# Editing an antibody against an Hpt domain protein

The target is an Hpt domain protein from Oceanospirillales.

Target sequence: MLNLESLHEMVGNDPDMVKELLGQFIETTQDDMRNLQDAIAAGNTRDVAGLAHRIKGSCFVVGASQLAEFADLLERDGREDNASRFDDLSSKIAAEFQQVLNAIDKLR

Starting antibody, heavy-chain and light-chain variable domains, each numbered sequentially: VH: EVQLVQSGAEVKKPGASVKVSCKASGYTFTDSLMYWVRQAPGQGLEWIGEIDPEDGNTNFNEKFKSRATLTVDTSTSTAYLELSSLRSEDTAVYYCARGWGLAYWGQGTLVTVSS VL: DIQMTQSPSSLSASVGDRVTITCKASQNISIYLAWFQQKPGKAPKGLIYSASYQYSGVPSRFSGSGSGTDFTLTISSLQPEDFATYYCQQLDSTPITFGQGTKVEIK

The two are predicted to dock like this:
């Protein structure tokens, strides 16, 4: 689910600027999710926390609040050196990202 | 598992209309756009248009705008393409596809337009 | 309308070869590009979206790169099942447009 109010407050209603920021969000989040899978496979809980933190920050820019919630939980677990939910939370992050992409698709 | 199952092949005469159905399962139907794309024999892919099942909003390729109608029935999770005033050059396989980047495609519906 | 131009239109390659296909957009489309594979008689299958991100279940030998106007699909080691036609598609704006396709054939 997207809430573009924050994004519009930052850049106004310029369609080209909105499209550019959404493109940057997509590119950055995809890279972070790819690196997140590598960090989980490596058992590197510190890197998991850092990557989840980056994803959460990107989500606030575009108002992807549900994705931010899953990233927040993963960040907290990573900081606590608790890998027990990494597979579950990373799956929820991937699924919610697809929902965000589908919502962005409708904005064209 | 996401599935898009389309109606069967059609044979039509020039001037007729065709209505192709696309039944979706394995996801929340209203969460993503439904696209319609066609492919004439030996040719590439051509976008016909798209519909948002949530509100019925559509966008069309200008080439088809006067002859194509896109609708949905959310109670059956089914999308429809109707193409009118058929010509022989409308002979093609018609696909539905859904989601960001057209992630999932139906099996295709062959529409043959001949005298 | 955004024109998508693929190169080459066809190529011949052997199993194990590295294959590179390019796609050029007539204007900046940022990262809003997807790649598809299609075998004769079959529906297209998504490979790459957002220029470089693989769909689930797509083999790691398929990779995408680029942004703006110039994009590349790479198959790092061609397999027998990869002989097909490949299309790029822009998602930046309507009308949605496809490249003309690149046929990859057995050498």
């Amino acid at each position: 689910m997207l809430n573009l109010e924050s994004l519009h407050e930052m850049v106004g209603n310029d369609p080209d600027m909105v499209k550019e920021l959404l493109g940057q969000f997509i590119e950055t989040t995809q890279d972070d999710m790819r690196n997140l899978q590598d960090a989980i496979a490596a058992g590197n809980t510190r890197d998991v926390a850092g990557l989840a933190h980056r994803i959460k920050g990107s989500c606030f820019v575009v108002g992807a609040s549900q994705l931010a919630e899953f990233a927040d939980l993963l960040e907290r677990d990573g900081r606590e050196d608790n890998a027990s939910r990494f597979d579950d939370l990373s799956s929820k992050i991937a699924a919610e990202f697809q929902q965000v992409l589908n919502a962005i698709d409708k904005l064209r | 598992e996401v599935q898009l199952v389309q109606s069967g092949a059609e044979v039509k005469k020039p001037g007729a209309s065709v209505k192709v159905s696309c039944k979706a399962s394995g996801y929340t139907f209203t969460d993503s756009l439904m696209y319609w794309v066609r492919q004439a024999p030996g040719q590439g892919l051509e976008w016909i248009g798209e519909i948002d099942p949530e509100d019925g909003n559509t966008n069309f390729n200008e080439k088809f705008k006067s002859r194509a109608t896109l609708t949905v029935d959310t109670s059956t999770s089914t999308a429809y393409l109707e193409l009118s005033s058929l010509r022989s050059e409308d002979t093609a396989v018609y696909y539905c596809a859904r989601g960001w980047g057209l992630a999932y495609w139906g099996q295709g519906t062959l529409v043959t337009v001949s005298s | 309308d955004i024109q998508m131009t693929q190169s080459p239109s066809s190529l011949s390659a052997s199993v194990g070869d590295r294959v590179t296909i390019t796609c050029k957009a007539s204007q900046n489309i940022s990262i809003y590009l997807a790649w598809f594979q299609q075998k004769p008689g079959k529906a297209p299958k998504g490979l790459i979206y957002s220029a470089s991100y693989q769909y689930s279940g797509v083999p790691s030998r398929f990779s995408g790169s680029g942004s703006g106007t110039d994009f590349t699909l790479t198959i790092s080691s061609l397999q027998p099942e990869d002989f097909a036609t490949y299309y790029c598609q822009q998602l930046d704006s309507t009308p949605i447009t496809f490249g003309q396709g690149t046929k990859v054939e057995i050498k």

Every structure here is a computed model, and whether an edit strengthened or weakened binding was likewise predicted by computation, never checked by measurement.

## Candidate 1: light-chain serine 52 to asparagine

This edit, in CDR-L2, was made to the starting antibody, the first parent. The candidate is more likely to bind than the parent, by the model, so it became the new parent. Ser52 had met target Arg34 only through its backbone, with a hydrogen bond. Asn52 kept that bond and added a second from its side chain. The longer, polar amide probably helps by reaching an arginine that serine's short side chain did not engage.

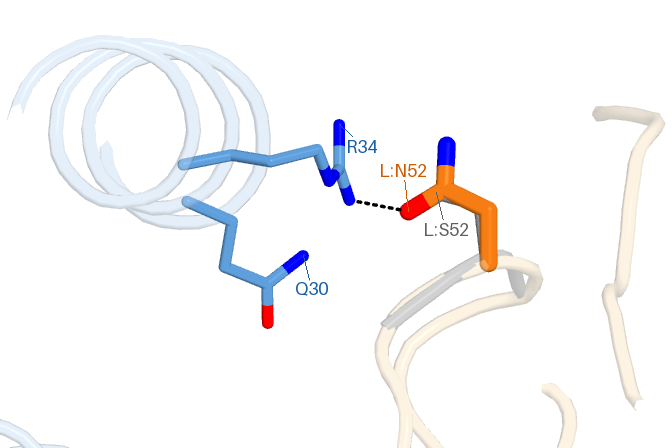
Light-chain serine 52 to asparagine, beside target residues Gln30 and Arg34, with the old side chain in gray, the new one in orange and the target in blue. In every panel, a dashed line is a polar contact in that particular model; the description keeps to bonds found in a majority of the models.

## Candidate 2: light-chain asparagine 52 to aspartate

The same CDR-L2 position was edited again, now to an acid. The edit is predicted to be harmless but no improvement, and the parent kept Asn52. Both of asparagine's hydrogen bonds to target Arg34 gave way to a salt bridge with that arginine. The new negative charge also lay close to target Asp31, another negative group. Attraction to one and repulsion from the other may roughly cancel.

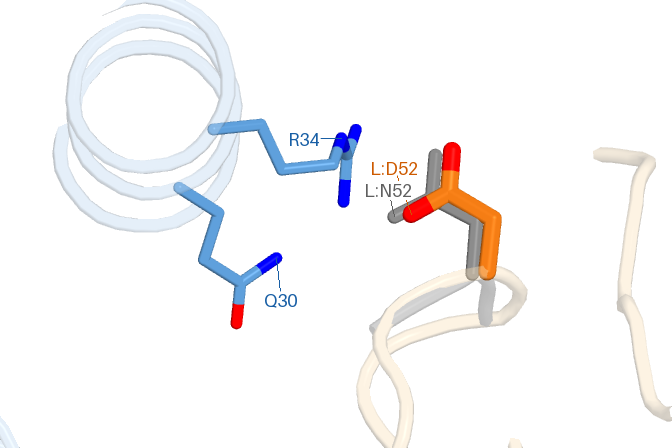
Light-chain asparagine 52 to aspartate, beside target residues Gln30 and Arg34.

## Candidate 3: heavy-chain glutamate 54 to aspartate, with light-chain tyrosine 32 to arginine

One edit fell in CDR-H2 and the other in CDR-L1. Together they are predicted to leave binding about where it was, and the parent was retained. Heavy-chain Glu54 had formed a salt bridge with target Lys106; the shorter Asp54 only grazed that lysine. Light-chain Tyr32 had bonded through its side chain to the backbones of target Lys19 and Gly23. Arg32 kept the bond to Lys19, and its contact with that residue's surface, but not the bond to Gly23. Because the edits were made together, their separate effects are unknown, and these losses do not explain why the overall prediction barely moved.

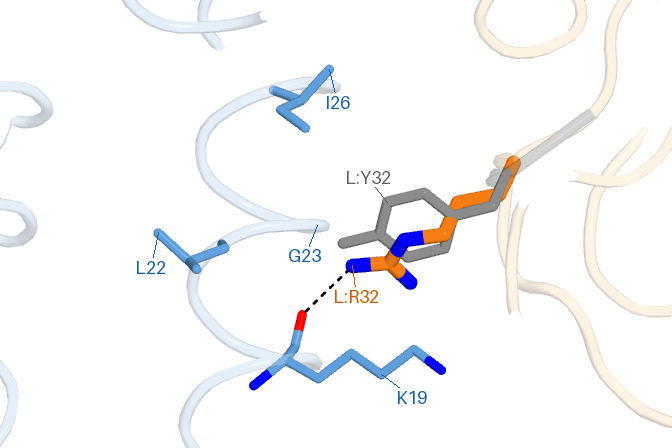
Light-chain tyrosine 32 to arginine, beside target residues Lys19, Leu22, Gly23 and Ile26.

## Candidate 4: light-chain leucine 91 to histidine

This CDR-L3 edit is expected to help, and His91 was carried into the new parent. Its own listed contact did not change: leucine and histidine each made a backbone hydrogen bond to target Arg108. Elsewhere, light-chain Tyr53 came to rest on target Met33, while light-chain Tyr32 lost its bond to the backbone of target Gly23. Those contacts do not account for the gain, so the reason remains open.

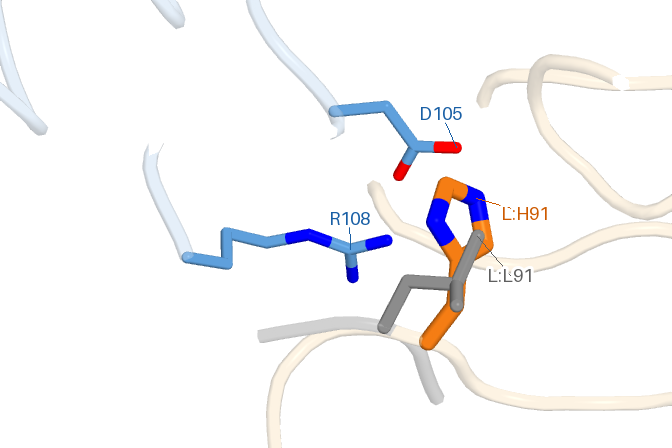
Light-chain leucine 91 to histidine, beside target residues Asp105 and Arg108.

## Candidate 5: heavy-chain glycine 56 to serine, with heavy-chain tryptophan 100 to tyrosine

The first edit was in CDR-H2, the second in CDR-H3. The pair performs about as well as the parent in silico, so the parent stayed. Residue 56 had no steady contact with the target as either glycine or serine. Trp100 had lain against target Ile26, Leu101, Ile104 and Asp105, with a backbone hydrogen bond to target Asn102. Tyr100 kept all of this except the contact with Ile104. Tyrosine is smaller but still aromatic, which may be why so much of the contact survived.

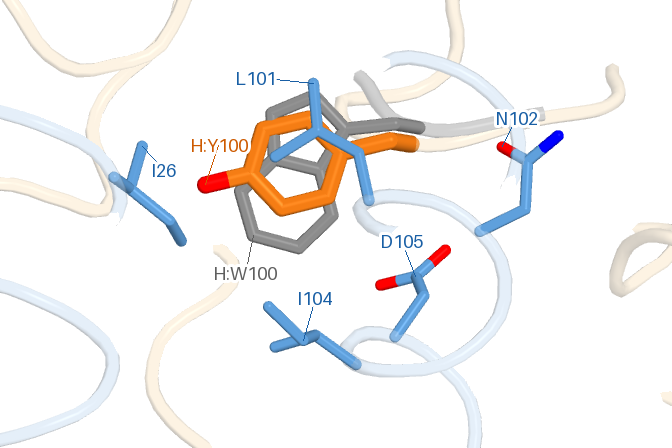
Heavy-chain tryptophan 100 to tyrosine, beside target residues Ile26, Leu101, Asn102, Ile104 and Asp105.

## Candidate 6: heavy-chain tryptophan 100 to tyrosine

Here the CDR-H3 edit was tried alone. By the model, it is neither more nor less likely to bind, and Trp100 stayed in the parent. Tyrosine again gave up only target Ile104, keeping its contacts with Ile26, Leu101 and Asp105 and the backbone bond to Asn102. Light-chain Tyr32 also regained its bond to the backbone of target Gly23. With no second edit to confuse matters, an aromatic ring of either size appears to serve at this position.

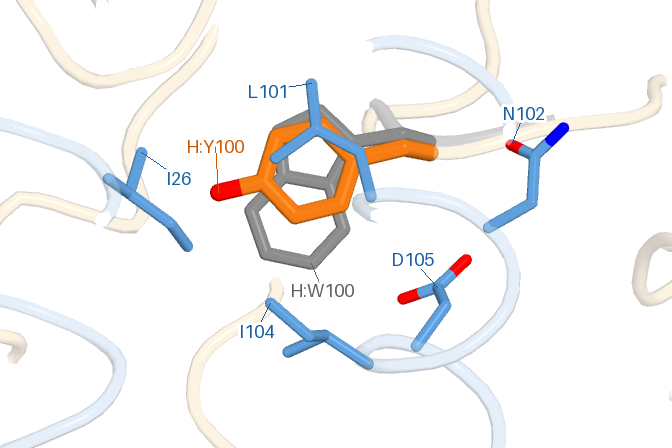
Heavy-chain tryptophan 100 to tyrosine as a single edit, beside target residues Ile26, Leu101, Asn102, Ile104 and Asp105.

## Candidate 7: heavy-chain glycine 99 to threonine

This residue sits next to Trp100 in CDR-H3. The edit is predicted to be harmful, so the parent kept its glycine. Gly99 had made only light contact with target Asn102 and Asp105. Thr99 gained a side-chain hydrogen bond to Asp105, and light-chain His91 gained one too. In exchange, heavy-chain Tyr35 lost its bond to the same aspartate, Trp100 lost its backbone bond to Asn102, and light-chain Tyr49 lost its bond to target Gln98. The added bulk may have disturbed neighbors that were already well placed.

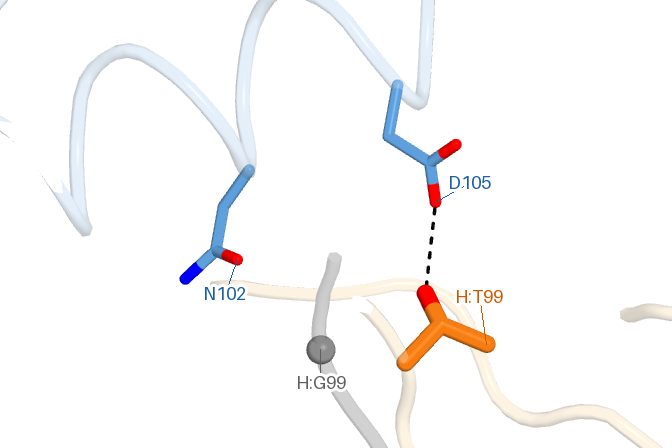
Heavy-chain glycine 99 to threonine, beside target residues Asn102 and Asp105.

## Candidate 8: heavy-chain aspartate 52 to histidine

This CDR-H2 edit underperforms the parent in silico by a wide margin, and Asp52 was kept. The aspartate had rested on target Lys106 and formed a salt bridge with it. For the histidine version, the model gave no placement reliable enough to read contacts from. The likeliest reason for the drop is charge: histidine cannot supply the negative group that paired with the lysine.

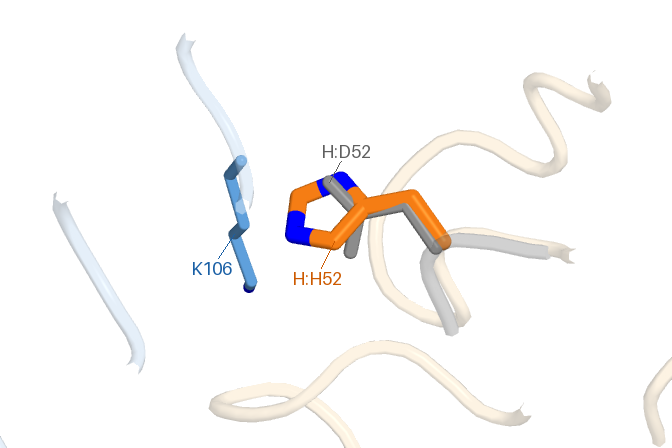
Heavy-chain aspartate 52 to histidine, laid onto the parent's modelled position beside target Lys106.

## Candidate 9: heavy-chain leucine 33 to serine

In CDR-H1, a greasy side chain was exchanged for a small polar one. The result is less likely to bind, by the model, and the parent kept Leu33. Leucine had lain against target Asp105 and Lys106; serine lost the first contact and only skimmed the second. Heavy-chain Tyr35 gained a bond to target Arg108, and light-chain Tyr32 recovered contacts with target Lys19 and Gly23, yet the prediction still fell. Serine is probably too small to fill the space leucine occupied.

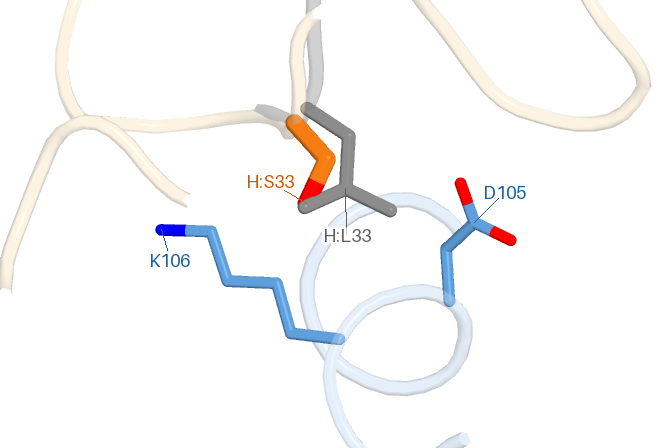
Heavy-chain leucine 33 to serine, beside target residues Asp105 and Lys106.

## Candidate 10: heavy-chain tyrosine 35 to leucine, with heavy-chain aspartate 52 to leucine

These edits, in CDR-H1 and CDR-H2, are together expected to hurt badly, and neither was carried forward. Tyr35 had made a side-chain hydrogen bond to target Asp105, and Asp52 held its salt bridge with target Lys106. Leucine can offer neither interaction, which plausibly explains the fall. The model again lacked a dependable placement, so no new contacts can be described. The pair does not show how much each edit cost.

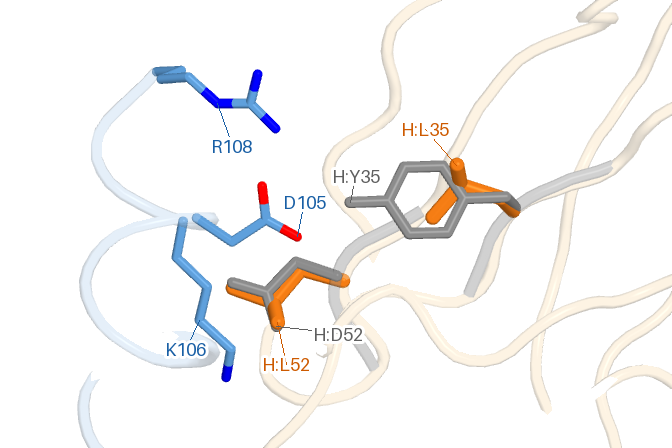
Heavy-chain tyrosine 35 and aspartate 52, both to leucine, laid onto the parent's modelled position beside target residues Asp105, Lys106 and Arg108.

## Candidate 11: heavy-chain aspartate 31 to serine, with heavy-chain tryptophan 100 to tyrosine

This time the CDR-H3 edit was joined by one in CDR-H1. The combination is predicted to be neutral, and the parent went on unchanged. Asp31 had brushed target Met1, Gln99, Asn102 and Lys106; Ser31 still brushed all but Met1. Tyr100 once more lost only target Ile104. Light-chain His91 lost its backbone bond to target Arg108, while heavy-chain Tyr35 gained a bond to that arginine. Since Asp31 touched the target so lightly, replacing it may have had little to disrupt.

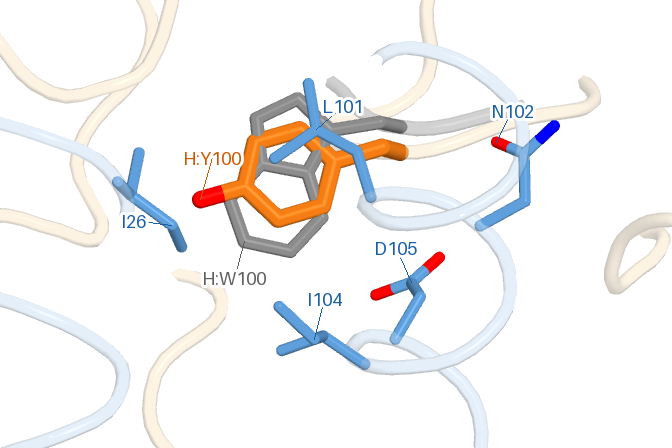
Heavy-chain tryptophan 100 to tyrosine, beside target residues Ile26, Leu101, Asn102, Ile104 and Asp105.

## Candidate 12: light-chain asparagine 52 to aspartate

This CDR-L2 edit was repeated, now with His91 present in the light chain. It again comes out level with the parent in silico, and Asn52 remained. As before, two hydrogen bonds to target Arg34 were exchanged for a salt bridge, with the acid close to target Asp31. The same balance of attraction and repulsion would fit both results.

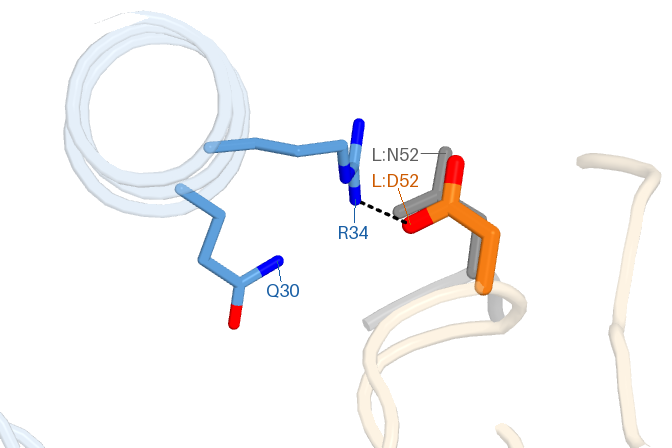
Light-chain asparagine 52 to aspartate in the later parent, beside target residues Gln30 and Arg34.

## Candidate 13: heavy-chain serine 32 to histidine

This CDR-H1 edit is expected to hurt, so Ser32 stayed in the parent. Serine had rested against target Asn102. Histidine did the same and added a side-chain hydrogen bond, so locally it looked richer. However, Trp100 lost its own backbone bond to Asn102, and light-chain Asn52 lost its side-chain bond to target Arg34. The larger ring may have crowded the neighboring tryptophan.

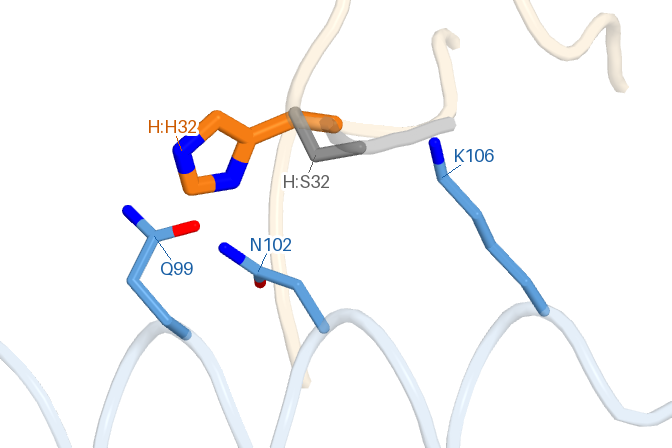
Heavy-chain serine 32 to histidine, beside target residues Gln99, Asn102 and Lys106.

## Candidate 14: heavy-chain tryptophan 100 to isoleucine

At the CDR-H3 position where tyrosine had been tried, isoleucine is far less likely to bind, by the model. Trp100 was kept. Isoleucine still touched target Leu101 and Asp105 but lost Ile26, Ile104 and the backbone bond to Asn102. Light-chain Tyr49 and Ser50 also lost their bonds to target Gln98 and Gln30. Isoleucine is greasy but has no ring, and tyrosine had held on to Ile26 and Asn102, so a broad aromatic side chain seems to be what matters.

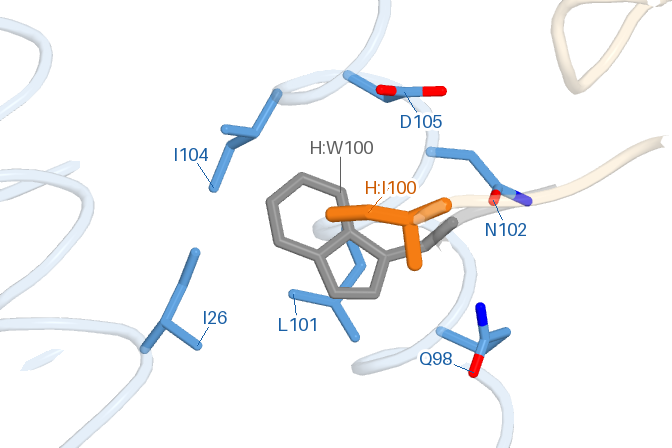
Heavy-chain tryptophan 100 to isoleucine, beside target residues Ile26, Gln98, Leu101, Asn102, Ile104 and Asp105.

## Candidate 15: light-chain tyrosine 53 to arginine

This CDR-L2 edit is predicted to be harmful, and the parent kept Tyr53. The tyrosine had lain across target Gln30, Met33 and Arg34. Arginine formed a salt bridge with target Asp31 and a bond to the backbone of target Glu27, but its positive charge sat near that of Arg34. This repulsion may help explain why the new contacts did not pay off.

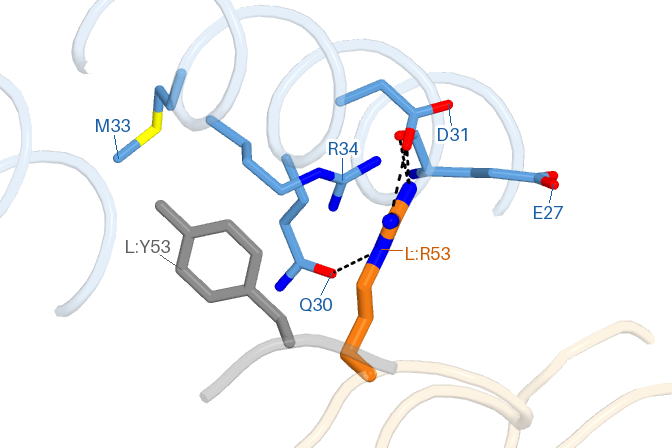
Light-chain tyrosine 53 to arginine, beside target residues Glu27, Gln30, Asp31, Met33 and Arg34.

## Candidate 16: light-chain serine 30 to tryptophan, with light-chain aspartate 92 to glutamate

The edits lay in CDR-L1 and CDR-L3. Together they outperform the parent in silico, and both were carried forward. Ser30 had no steady contact with the target, whereas Trp30 spread over target Asp16, Lys19 and Glu20. Asp92 had a salt bridge with Lys19; Glu92 kept it and added surface contact and a backbone hydrogen bond. Light-chain Asn52 lost its side-chain bond to target Arg34. The large new aromatic surface is a plausible source of the gain, but the edits were never separated.

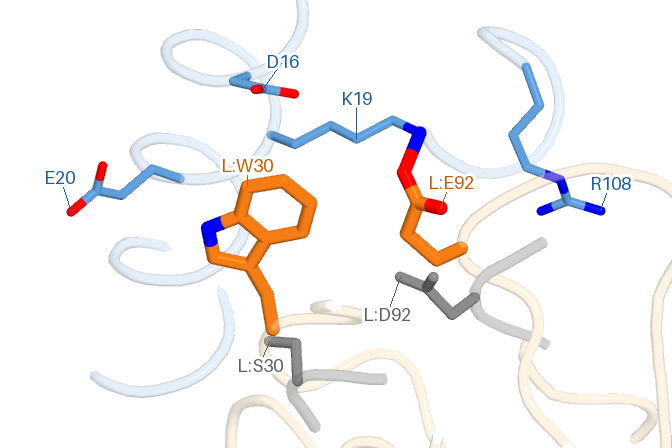
Light-chain serine 30 to tryptophan and aspartate 92 to glutamate, beside target residues Asp16, Lys19, Glu20 and Arg108.

## The final design

The last candidate was the best overall, and is predicted to bind far better than the starting antibody. It carries four light-chain edits: Trp30, Asn52, His91 and Glu92. The heavy chain is unchanged.

Final antibody, heavy chain and light chain: VH: EVQLVQSGAEVKKPGASVKVSCKASGYTFTDSLMYWVRQAPGQGLEWIGEIDPEDGNTNFNEKFKSRATLTVDTSTSTAYLELSSLRSEDTAVYYCARGWGLAYWGQGTLVTVSS VL: DIQMTQSPSSLSASVGDRVTITCKASQNIWIYLAWFQQKPGKAPKGLIYSANYQYSGVPSRFSGSGSGTDFTLTISSLQPEDFATYYCQQHESTPITFGQGTKVEIK

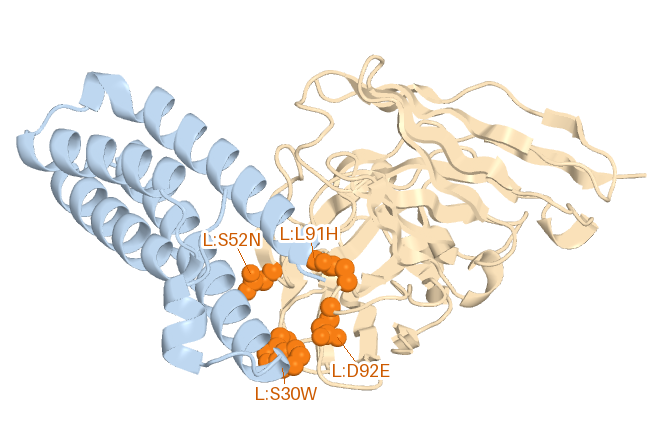
The whole modelled complex, with the target in pale blue, the antibody in pale orange and the side chains that differ from the start as orange spheres.

## What this target wants from a binder

The predictions favor a broad aromatic side chain at heavy-chain 100, against target Ile26, Leu101 and Asp105. Tryptophan and tyrosine were interchangeable there; isoleucine was not. Around it, they favor leucine at heavy-chain 33 over serine, and small residues at 32 and 99, where histidine and threonine made new bonds but disturbed others.

Charge matters too. The target presents Lys19, Arg34, Lys106 and Arg108. An acid at heavy-chain 52 suits Lys106, and both replacements fared far worse, though leucine was tested only alongside the loss of Tyr35. An acid at light-chain 92 suits Lys19; glutamate arrived with Trp30, so its advantage over aspartate is unproven. At light-chain 53, tyrosine is preferred to arginine, which sits near Arg34.

At light-chain 52, asparagine was favored over serine, and aspartate did equally well. Asparagine's side-chain bond to Arg34 is absent from the final model, so its benefit may not rest on that bond alone. Histidine at light-chain 91 was favored for reasons the contacts do not reveal.

The broader lesson is to avoid judging an edit by its new contacts alone. Several candidates gained a hydrogen bond or salt bridge and were still predicted to bind less well, often with neighboring contacts lost.